The target is a DUF1273 family protein from Bacteroidales.

Target sequence: MYNKNVAITGSTIEKTTKYDQFREDKIRMELYRIILPLYNEGYRTFTCNPHSYIGLLGADTIVMLREAGKCPEIILSVAIPETAFPADTDKVYCALYDDLIKQADNKKILPEKEFFGNALVGGHIICYYDDFSTEMQQICASGTPYTNIRKMI

Starting binder sequence: MTIEEYFELLEDLREEYEEVKAAGGSEEELEEIKEEILDVIEETLEFYEENKDKLPDPDATIFMIVMEARNWRVIY

Folding the sequences together gives this model.
């Protein structure tokens, strides 16, 4: 038996995105509701693109699960794109990013295209993409199980 | 107090924090509200530990308490 990777990714954080605790709390609750059953199915390694909005919040959700005493074997891996973190976003996201990089069990520099290609042959994809985006078309065509949380928010 | 009343109190305090911030409150005023919020979070956690067997969804509840704690320790 092998443990397959769960990828958490989506669109890059936009400079117009402002922190909204109500929205962010709701998103992390939905990520919790997705990640916990996957852990219970046997998934252990969750790899996040922390430059993406959902990848960043997914990483935070994993840290919160760990702090809540849940999912003791969960592994947070971050795949850091070669581009700079979107520094023109709300400073809250910069603070969260800096904290999460310190908390990750594994981190590596990985171009976003290579990360996405790995996700397409992984175990599950947690994502936030428009249904007609190129990314969703590739995910659907891959046959890899996925959860697009755009429909849940 | 109930667990729901603890979360309502935290929301009320967050609104107070945001109102003081929007009104140009000093860093000291904001830090005092933040300290009160962190104290209430600790009280909420103690209530959870003492009462979790009586809660309808203790796993979700502890996750929500941790989320509040991270919001105030990391973001605010």
């Amino acid at each position: 038996m092998y443990n397959k990777n769960v990828a958490i990714t989506g669109s890059t954080i936009e400079k117009t995105t402002k922190y909204d605790q109500f929205r962010e709390d709701k998103i992390r609750m939905e990520l919790y509701r997705i990640i916990l059953p996957l852990y219970n199915e046997g998934y252990r390694t969750f790899t996040c693109n922390p430059h993406s909005y959902i990848g960043l919040l997914g990483a935070d959700t994993i840290v919160m699960l760990r702090e809540a005493g849940k999912c003791p074997e969960i592994i947070l891996s971050v795949a850091i794109p070669e581009t700079a973190f979107p520094a023109d976003t709300d400073k809250v996201y910069c603070a969260l990013y800096d904290d999460l990089i310190k908390q990750a069990d594994n981190k590596k520099i990985l171009p976003e295209k290579e990360f996405f290609g790995n996700a397409l042959v992984g175990g599950h994809i947690i994502c936030y993409y428009d249904d007609f985006s190129t990314e969703m078309q590739q995910i659907c065509a891959s046959g890899t199980p996925y959860t697009n949380i755009r429909k849940m928010i | 107090m109930t667990i729901e009343e603890y979360f309502e109190l935290l929301e009320d305090l967050r609104e107070e924090y945001e109102e003081v911030k929007a009104a140009g409150g000093s860093e000291e005023e904001l830090e005092e509200i933040k300290e009160e919020i962190l104290d209430v979070i600790e009280e909420t956690l103690e209530f959870y530990e003492e009462n979790k067997d009586k809660l309808p969804d203790p796993d979700a509840t502890i996750f929500m308490i941790v989320m509040e704690a991270r919001n105030w320790r990391v973001i605010y």

All structures and binding effects described here were computed, and none was measured experimentally.

## Round 1: M67K+I75F+Y76L

M67K+I75F+Y76L was predicted to impair binding severely relative to the parent (the best design so far, here the starting binder). In the binder's third helix, M67 had lain against target D25, R28, M29 and M64. Lysine formed a salt bridge with D25 but lost R28 and M29. F75 kept target V92 and exchanged Y19 for A95 and L96, while the terminal L76 lacked the tyrosine's hydrogen bond to target Q21. This round could not apportion the loss among the replacements.

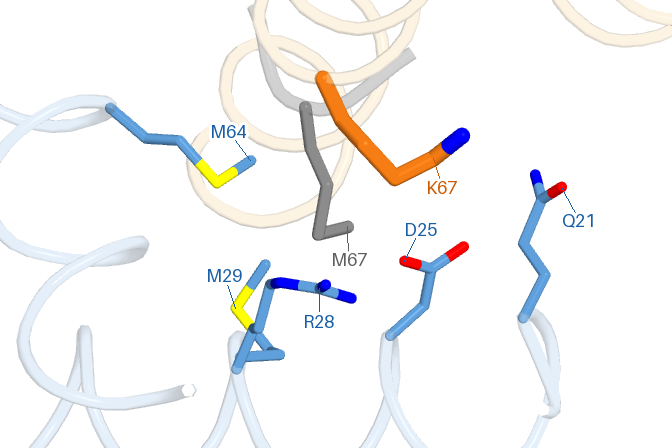
M67K beside target Q21, D25, R28, M29 and M64, with the old side chain in gray, the new one in orange and target residues in blue. Each close-up shows one of several predicted models, with close polar atoms joined by dashes; the description keeps to bonds found in a majority of the models.

## Round 2: R70W

R70W was disfavored by the calculation. Binder R70, in helix 3, had formed salt bridges with target D60, E67 and D99 while resting against V63 and M64. Tryptophan touched V63, M64 and D99 but carried no charge, suggesting that bulk could not substitute for a cation among these acidic residues.

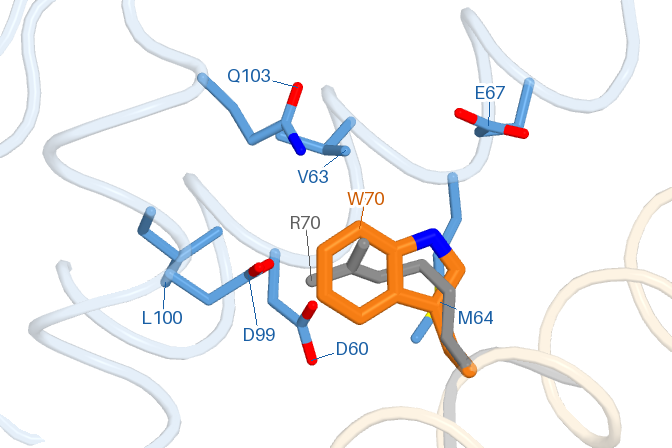
R70W with target D60, V63, M64, E67 and D99.

## Round 3: R70P

With R70P, the modelled interface deteriorated sharply, and the binder could not be placed reliably. Proline offers no charge to target D60, E67 and D99, and it lacks the backbone NH that sustains a helix. Either defect could have contributed.

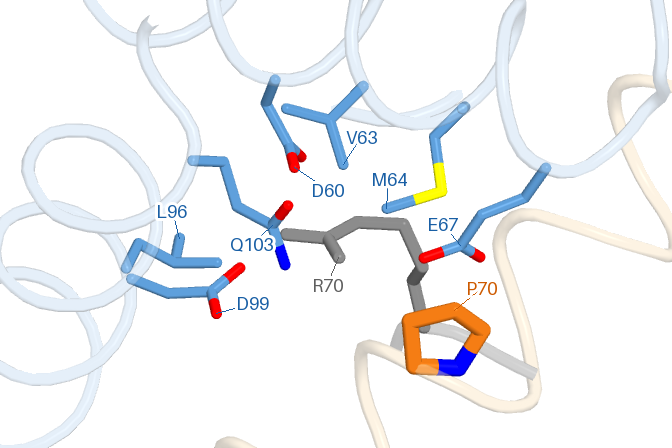
R70P with target D60, V63, M64, E67 and D99.

## Round 4: I75L

I75L was predicted to improve binding. Near the end of binder helix 3, leucine preserved the isoleucine's contacts with target Y19 and V92 and also reached L96. Branching farther from the backbone probably let it fit this hydrophobic patch more fully. The variant became the parent.

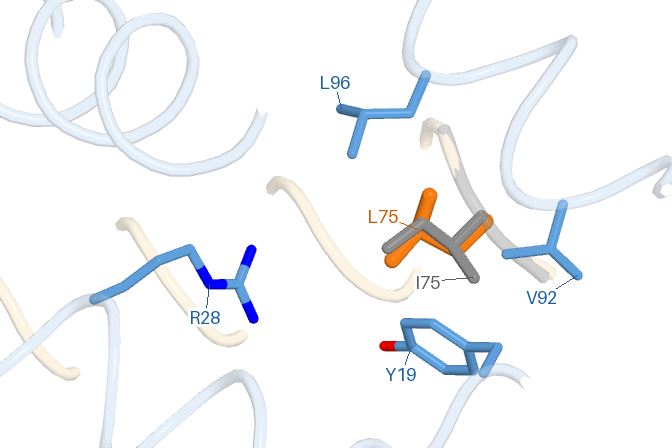
I75L with target Y19, V92 and L96.

## Round 5: W72Y

W72Y was computed to be unfavorable. Neither aromatic residue made a persistent target contact from this position in helix 3. Elsewhere, binder F63 and N71 lost target R28 and binder V74 lost D99, although new contacts appeared with target Q21 and Y32. Any effect was therefore probably indirect.

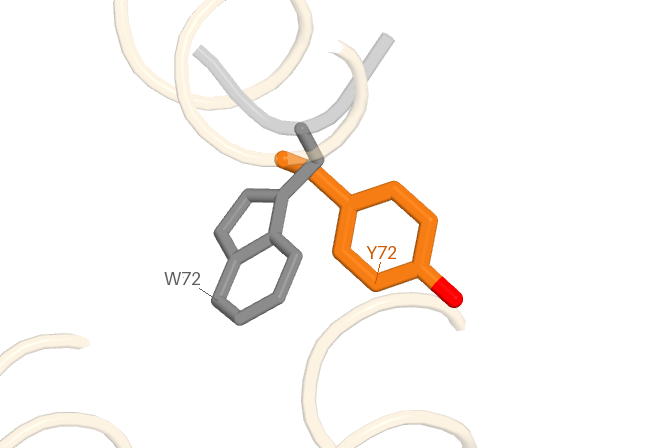
W72Y, with no target residue near enough to be drawn.

## Round 6: E15K+T61A+W72Y

The calculation disfavored E15K+T61A+W72Y. Binder position 15, in helix 1, and positions 61 and 72, in helix 3, had no lasting target contact before or after replacement. As in round 5, binder F63 lost target R28 and binder V74 lost D99. The added replacements did not rescue W72Y, and their own effects remained unresolved.

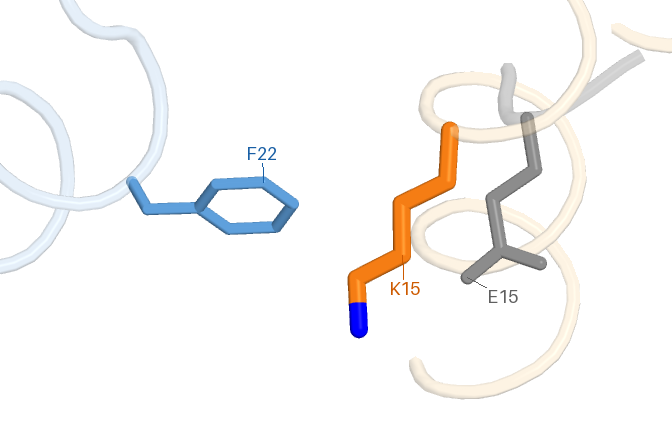
E15K near target F22.

## Round 7: M67K

M67K alone was predicted to impair binding greatly. The lysine paired with target D25 but gave up the methionine's contacts with R28, M29 and M64, and binder F63 lost target T61 and L65. A salt bridge apparently could not repay the lost nonpolar packing. This replacement may have accounted for much of the loss in round 1.

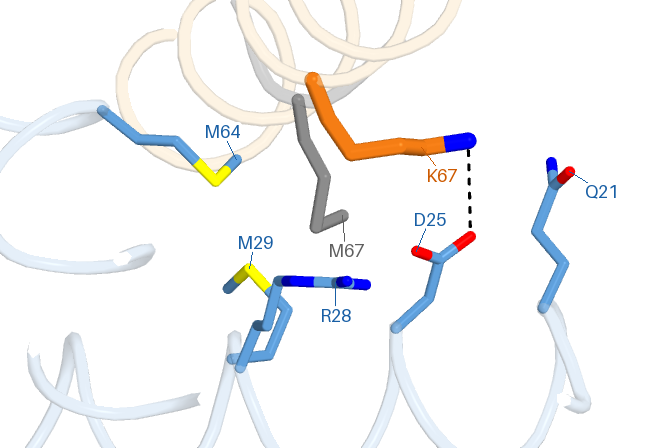
M67K with target D25, R28, M29 and M64.

## Round 8: M67L

M67L was also computed to be strongly unfavorable. Leucine retained target D25, R28 and M64 but missed M29, and binder F63 again lost target L65. Hydrophobicity alone thus seemed insufficient. Since both lysine and leucine lost M29, the site may require methionine's combination of length, flexibility and nonpolar character.

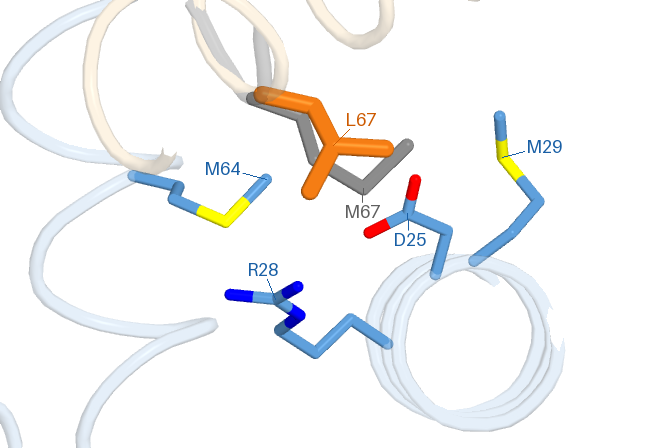
M67L with target D25, R28, M29 and M64.

## Round 9: V66F

The modelled interface deteriorated markedly with V66F. In helix 3, valine had sat against target M64, E67 and A68, whereas phenylalanine kept only E67 and A68. Binder D59, I62 and M67 also lost packing against target K70, A68 and M29, respectively. The ring was probably too large for this close approach between helices.

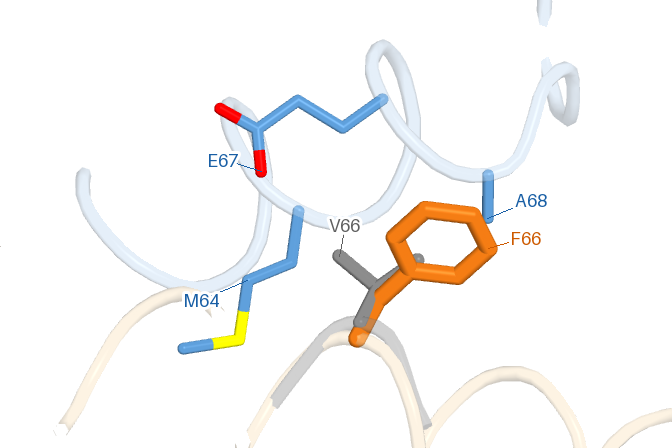
V66F with target M64, E67 and A68.

## Round 10: E31Q+E68V+W72Y

E31Q+E68V+W72Y was favored by the calculation and was carried forward. Binder E68, in helix 3, had placed its negative charge near target D25; valine removed that charge and only grazed Q21 and D25. Y72 now lay against target Q21 and hydrogen-bonded to it, while position 31, in helix 2, remained out of contact. Binder N71 exchanged its hydrogen bond to target R28 for one to Y19, and binder L75 reached A95.

Relief of charge repulsion was a plausible explanation, but E68V was never tested alone. Because W72Y had been unfavorable by itself, any benefit from the tyrosine seemed to depend on the accompanying replacements.

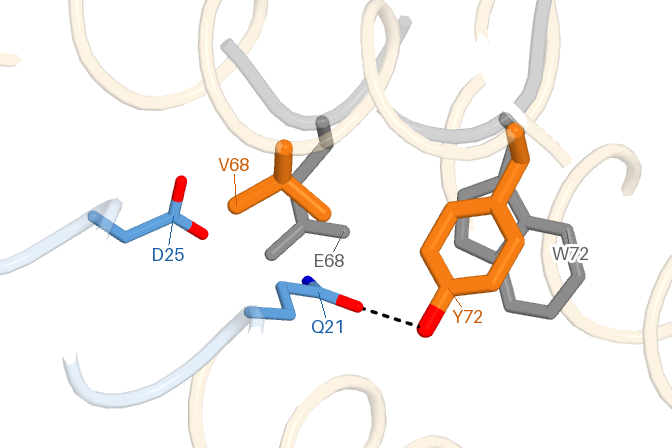
E68V and W72Y with target Q21 and D25.

## Round 11: F63M+R70A+N71D

F63M+R70A+N71D was predicted to impair binding severely, and it yielded no trustworthy binding pose. In the parent, binder F63 had occupied a largely hydrophobic site formed by target M29, Y32, T61, M64 and L65, and binder N71 had hydrogen-bonded to target Y19 and D25. The variant removed the aromatic ring, deleted the salt bridges of binder R70 and introduced an acid where it could repel D25. These possible causes could not be separated.

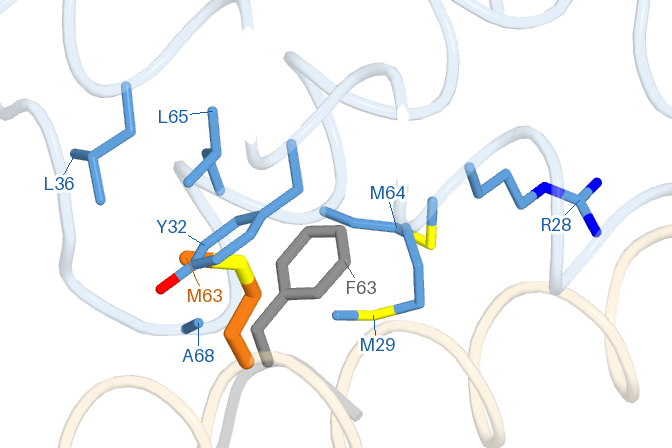
F63M, with the variant laid onto the parent's pose, beside target M29, Y32, M64 and L65.

## Round 12: N71L

N71L was strongly disfavored, leaving the binder's position on the target uncertain. The asparagine in helix 3 had touched target Q21 and hydrogen-bonded to Y19 and D25. Leucine is similar in size but cannot form those bonds, which suggested that this site depended on a neutral polar side chain.

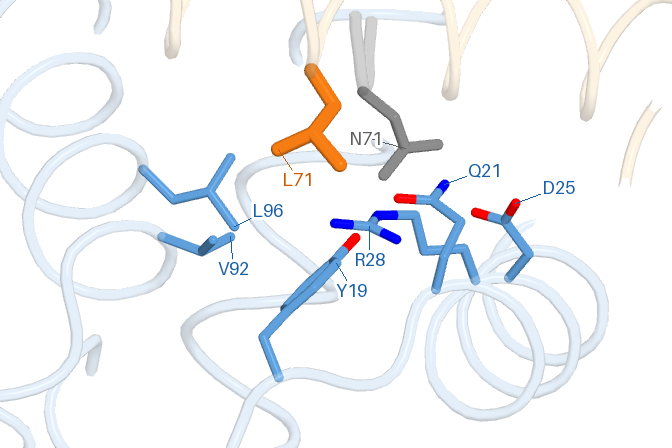
N71L with target Y19, Q21, D25 and R28.

## Round 13: R70V+Y72F+Y76E

The calculation found R70V+Y72F+Y76E highly unfavorable and gave no dependable arrangement of the complex. Valine removed the charge facing target D60, E67 and D99, and phenylalanine lacked the hydroxyl available for bonding to target Q21. Glutamate replaced a terminal ring that had rested against target Y19, Q21 and V92. The result agreed with earlier losses at binder position 70 but did not isolate a cause.

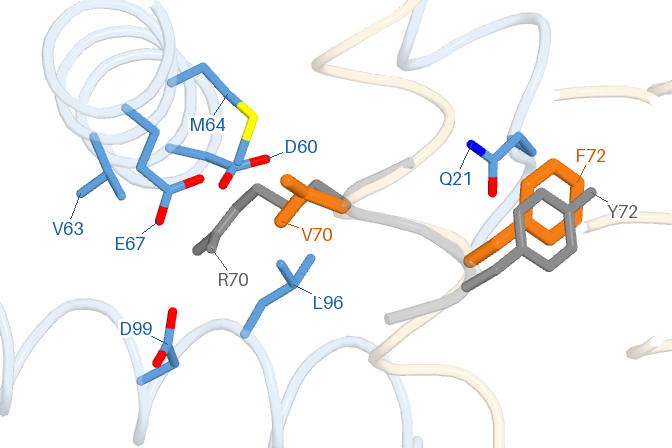
R70V and Y72F with target Q21, D60, E67 and D99.

## Round 14: I41S

The modelled interface improved with I41S, which entered the parent. Neither residue at this position in binder helix 2 held a contact with the target. The gains appeared in helix 1, where binder R14 formed a salt bridge with target D25 and both R14 and E18 hydrogen-bonded to target Q21; binder N71 meanwhile lost its contact with Q21. The binder's helices may have shifted subtly, but the contacts did not show how serine would cause this.

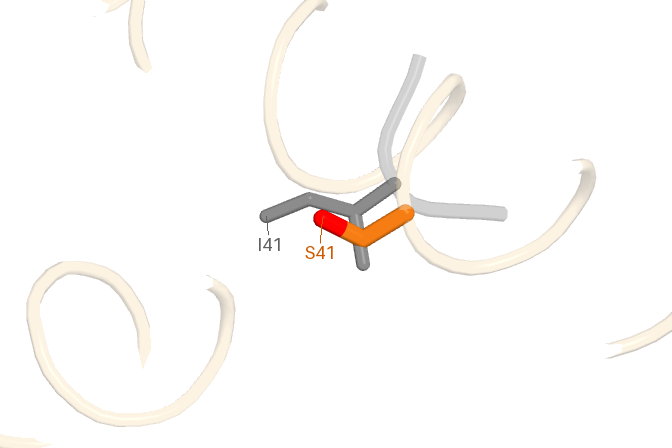
I41S, with no target residue within drawing range.

## Round 15: A60I

A60I left predicted binding essentially unchanged, so the parent was retained. Alanine, early in helix 3, had touched target Y32 and made a backbone hydrogen bond with it. Isoleucine touched both Y32 and M29, but the hydrogen bond was absent. The added packing may simply have offset that loss.

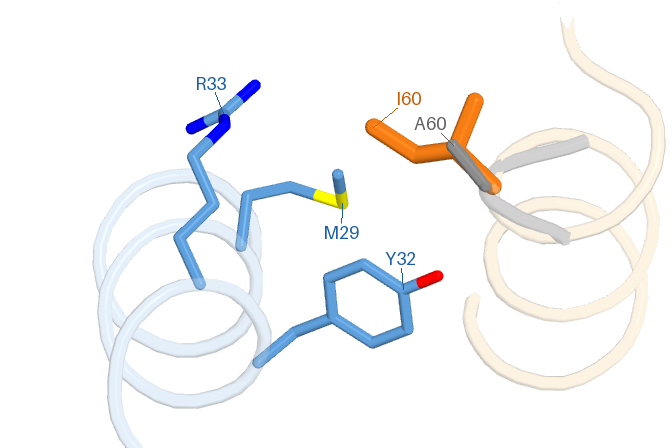
A60I with target M29, Y32 and R33.

## Round 16: R14Q+R70K+Y72L

For R14Q+R70K+Y72L, the computed effect was strongly unfavorable. Binder Q14 still hydrogen-bonded to target Q21 and touched F22, but lost the salt bridge to D25. Binder K70 kept the salt bridges to target D60 and D99 and the contact with M64, but lost E67 and V63. Binder L72 no longer engaged target Q21. Lysine may span the acidic cluster less well than arginine's broad guanidinium group, although the accompanying replacements prevented a firm attribution.

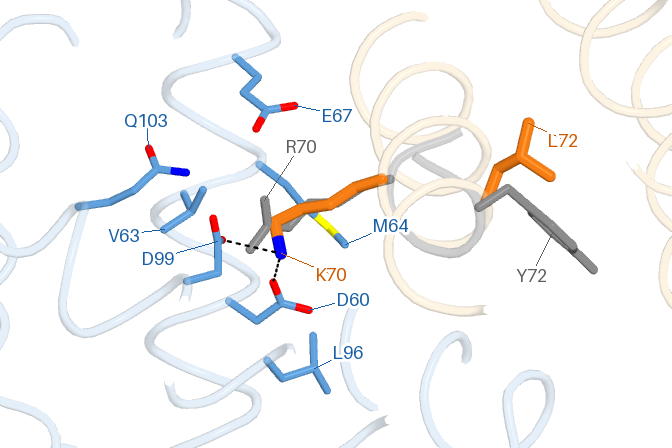
R70K and Y72L with target D60, V63, M64, E67 and D99.

## Final design and target preferences

The best design was that of round 14, carrying E31Q+I41S+E68V+W72Y+I75L. It was predicted to bind far better than the starting binder, and its interface was modelled with confidence.

Final binder sequence: MTIEEYFELLEDLREEYEEVKAAGGSEEELQEIKEEILDVSEETLEFYEENKDKLPDPDATIFMIVMVARNYRVLY

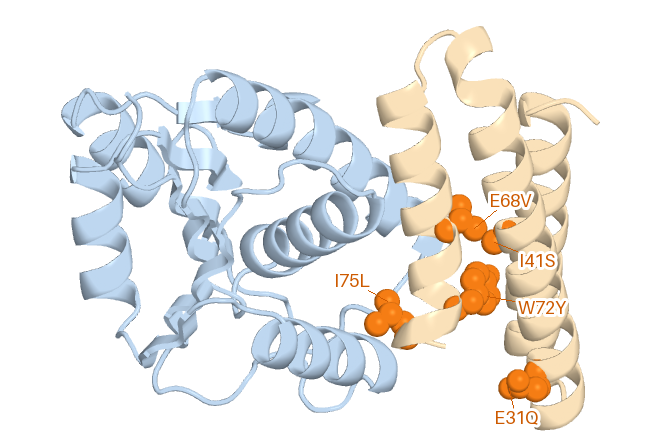
The whole final complex, with the target in pale blue, the binder in pale orange and side chains that differ from the start as orange spheres.

The predictions favored an interface carried mainly by binder helix 3, with closely fitted nonpolar side chains. These were methionine at 67 against target M29 and M64, a compact valine at 66 against target M64, E67 and A68, and leucine at 75 against target Y19, V92, A95 and L96. Binder F63 and Y76 supplied aromatic contacts, though neither was tested in isolation.

Among polar contacts, the calculations favored arginine at binder position 70 for target D60, E67 and D99, and asparagine at 71 for target Y19 and D25. In the best design, binder R14, E18 and Y72 also hydrogen-bonded to target Q21, with R14 pairing with D25. An uncharged residue at 68 and tyrosine at 72 were supported only in combination with each other and E31Q, and the predicted benefit of serine at 41 appeared indirect.

The predictions argued against a large ring at binder position 66, lysine or leucine at 67, loss of the arginine at 70 and a nonpolar residue at 71. More tentatively, they disfavored acidic side chains close to target D25.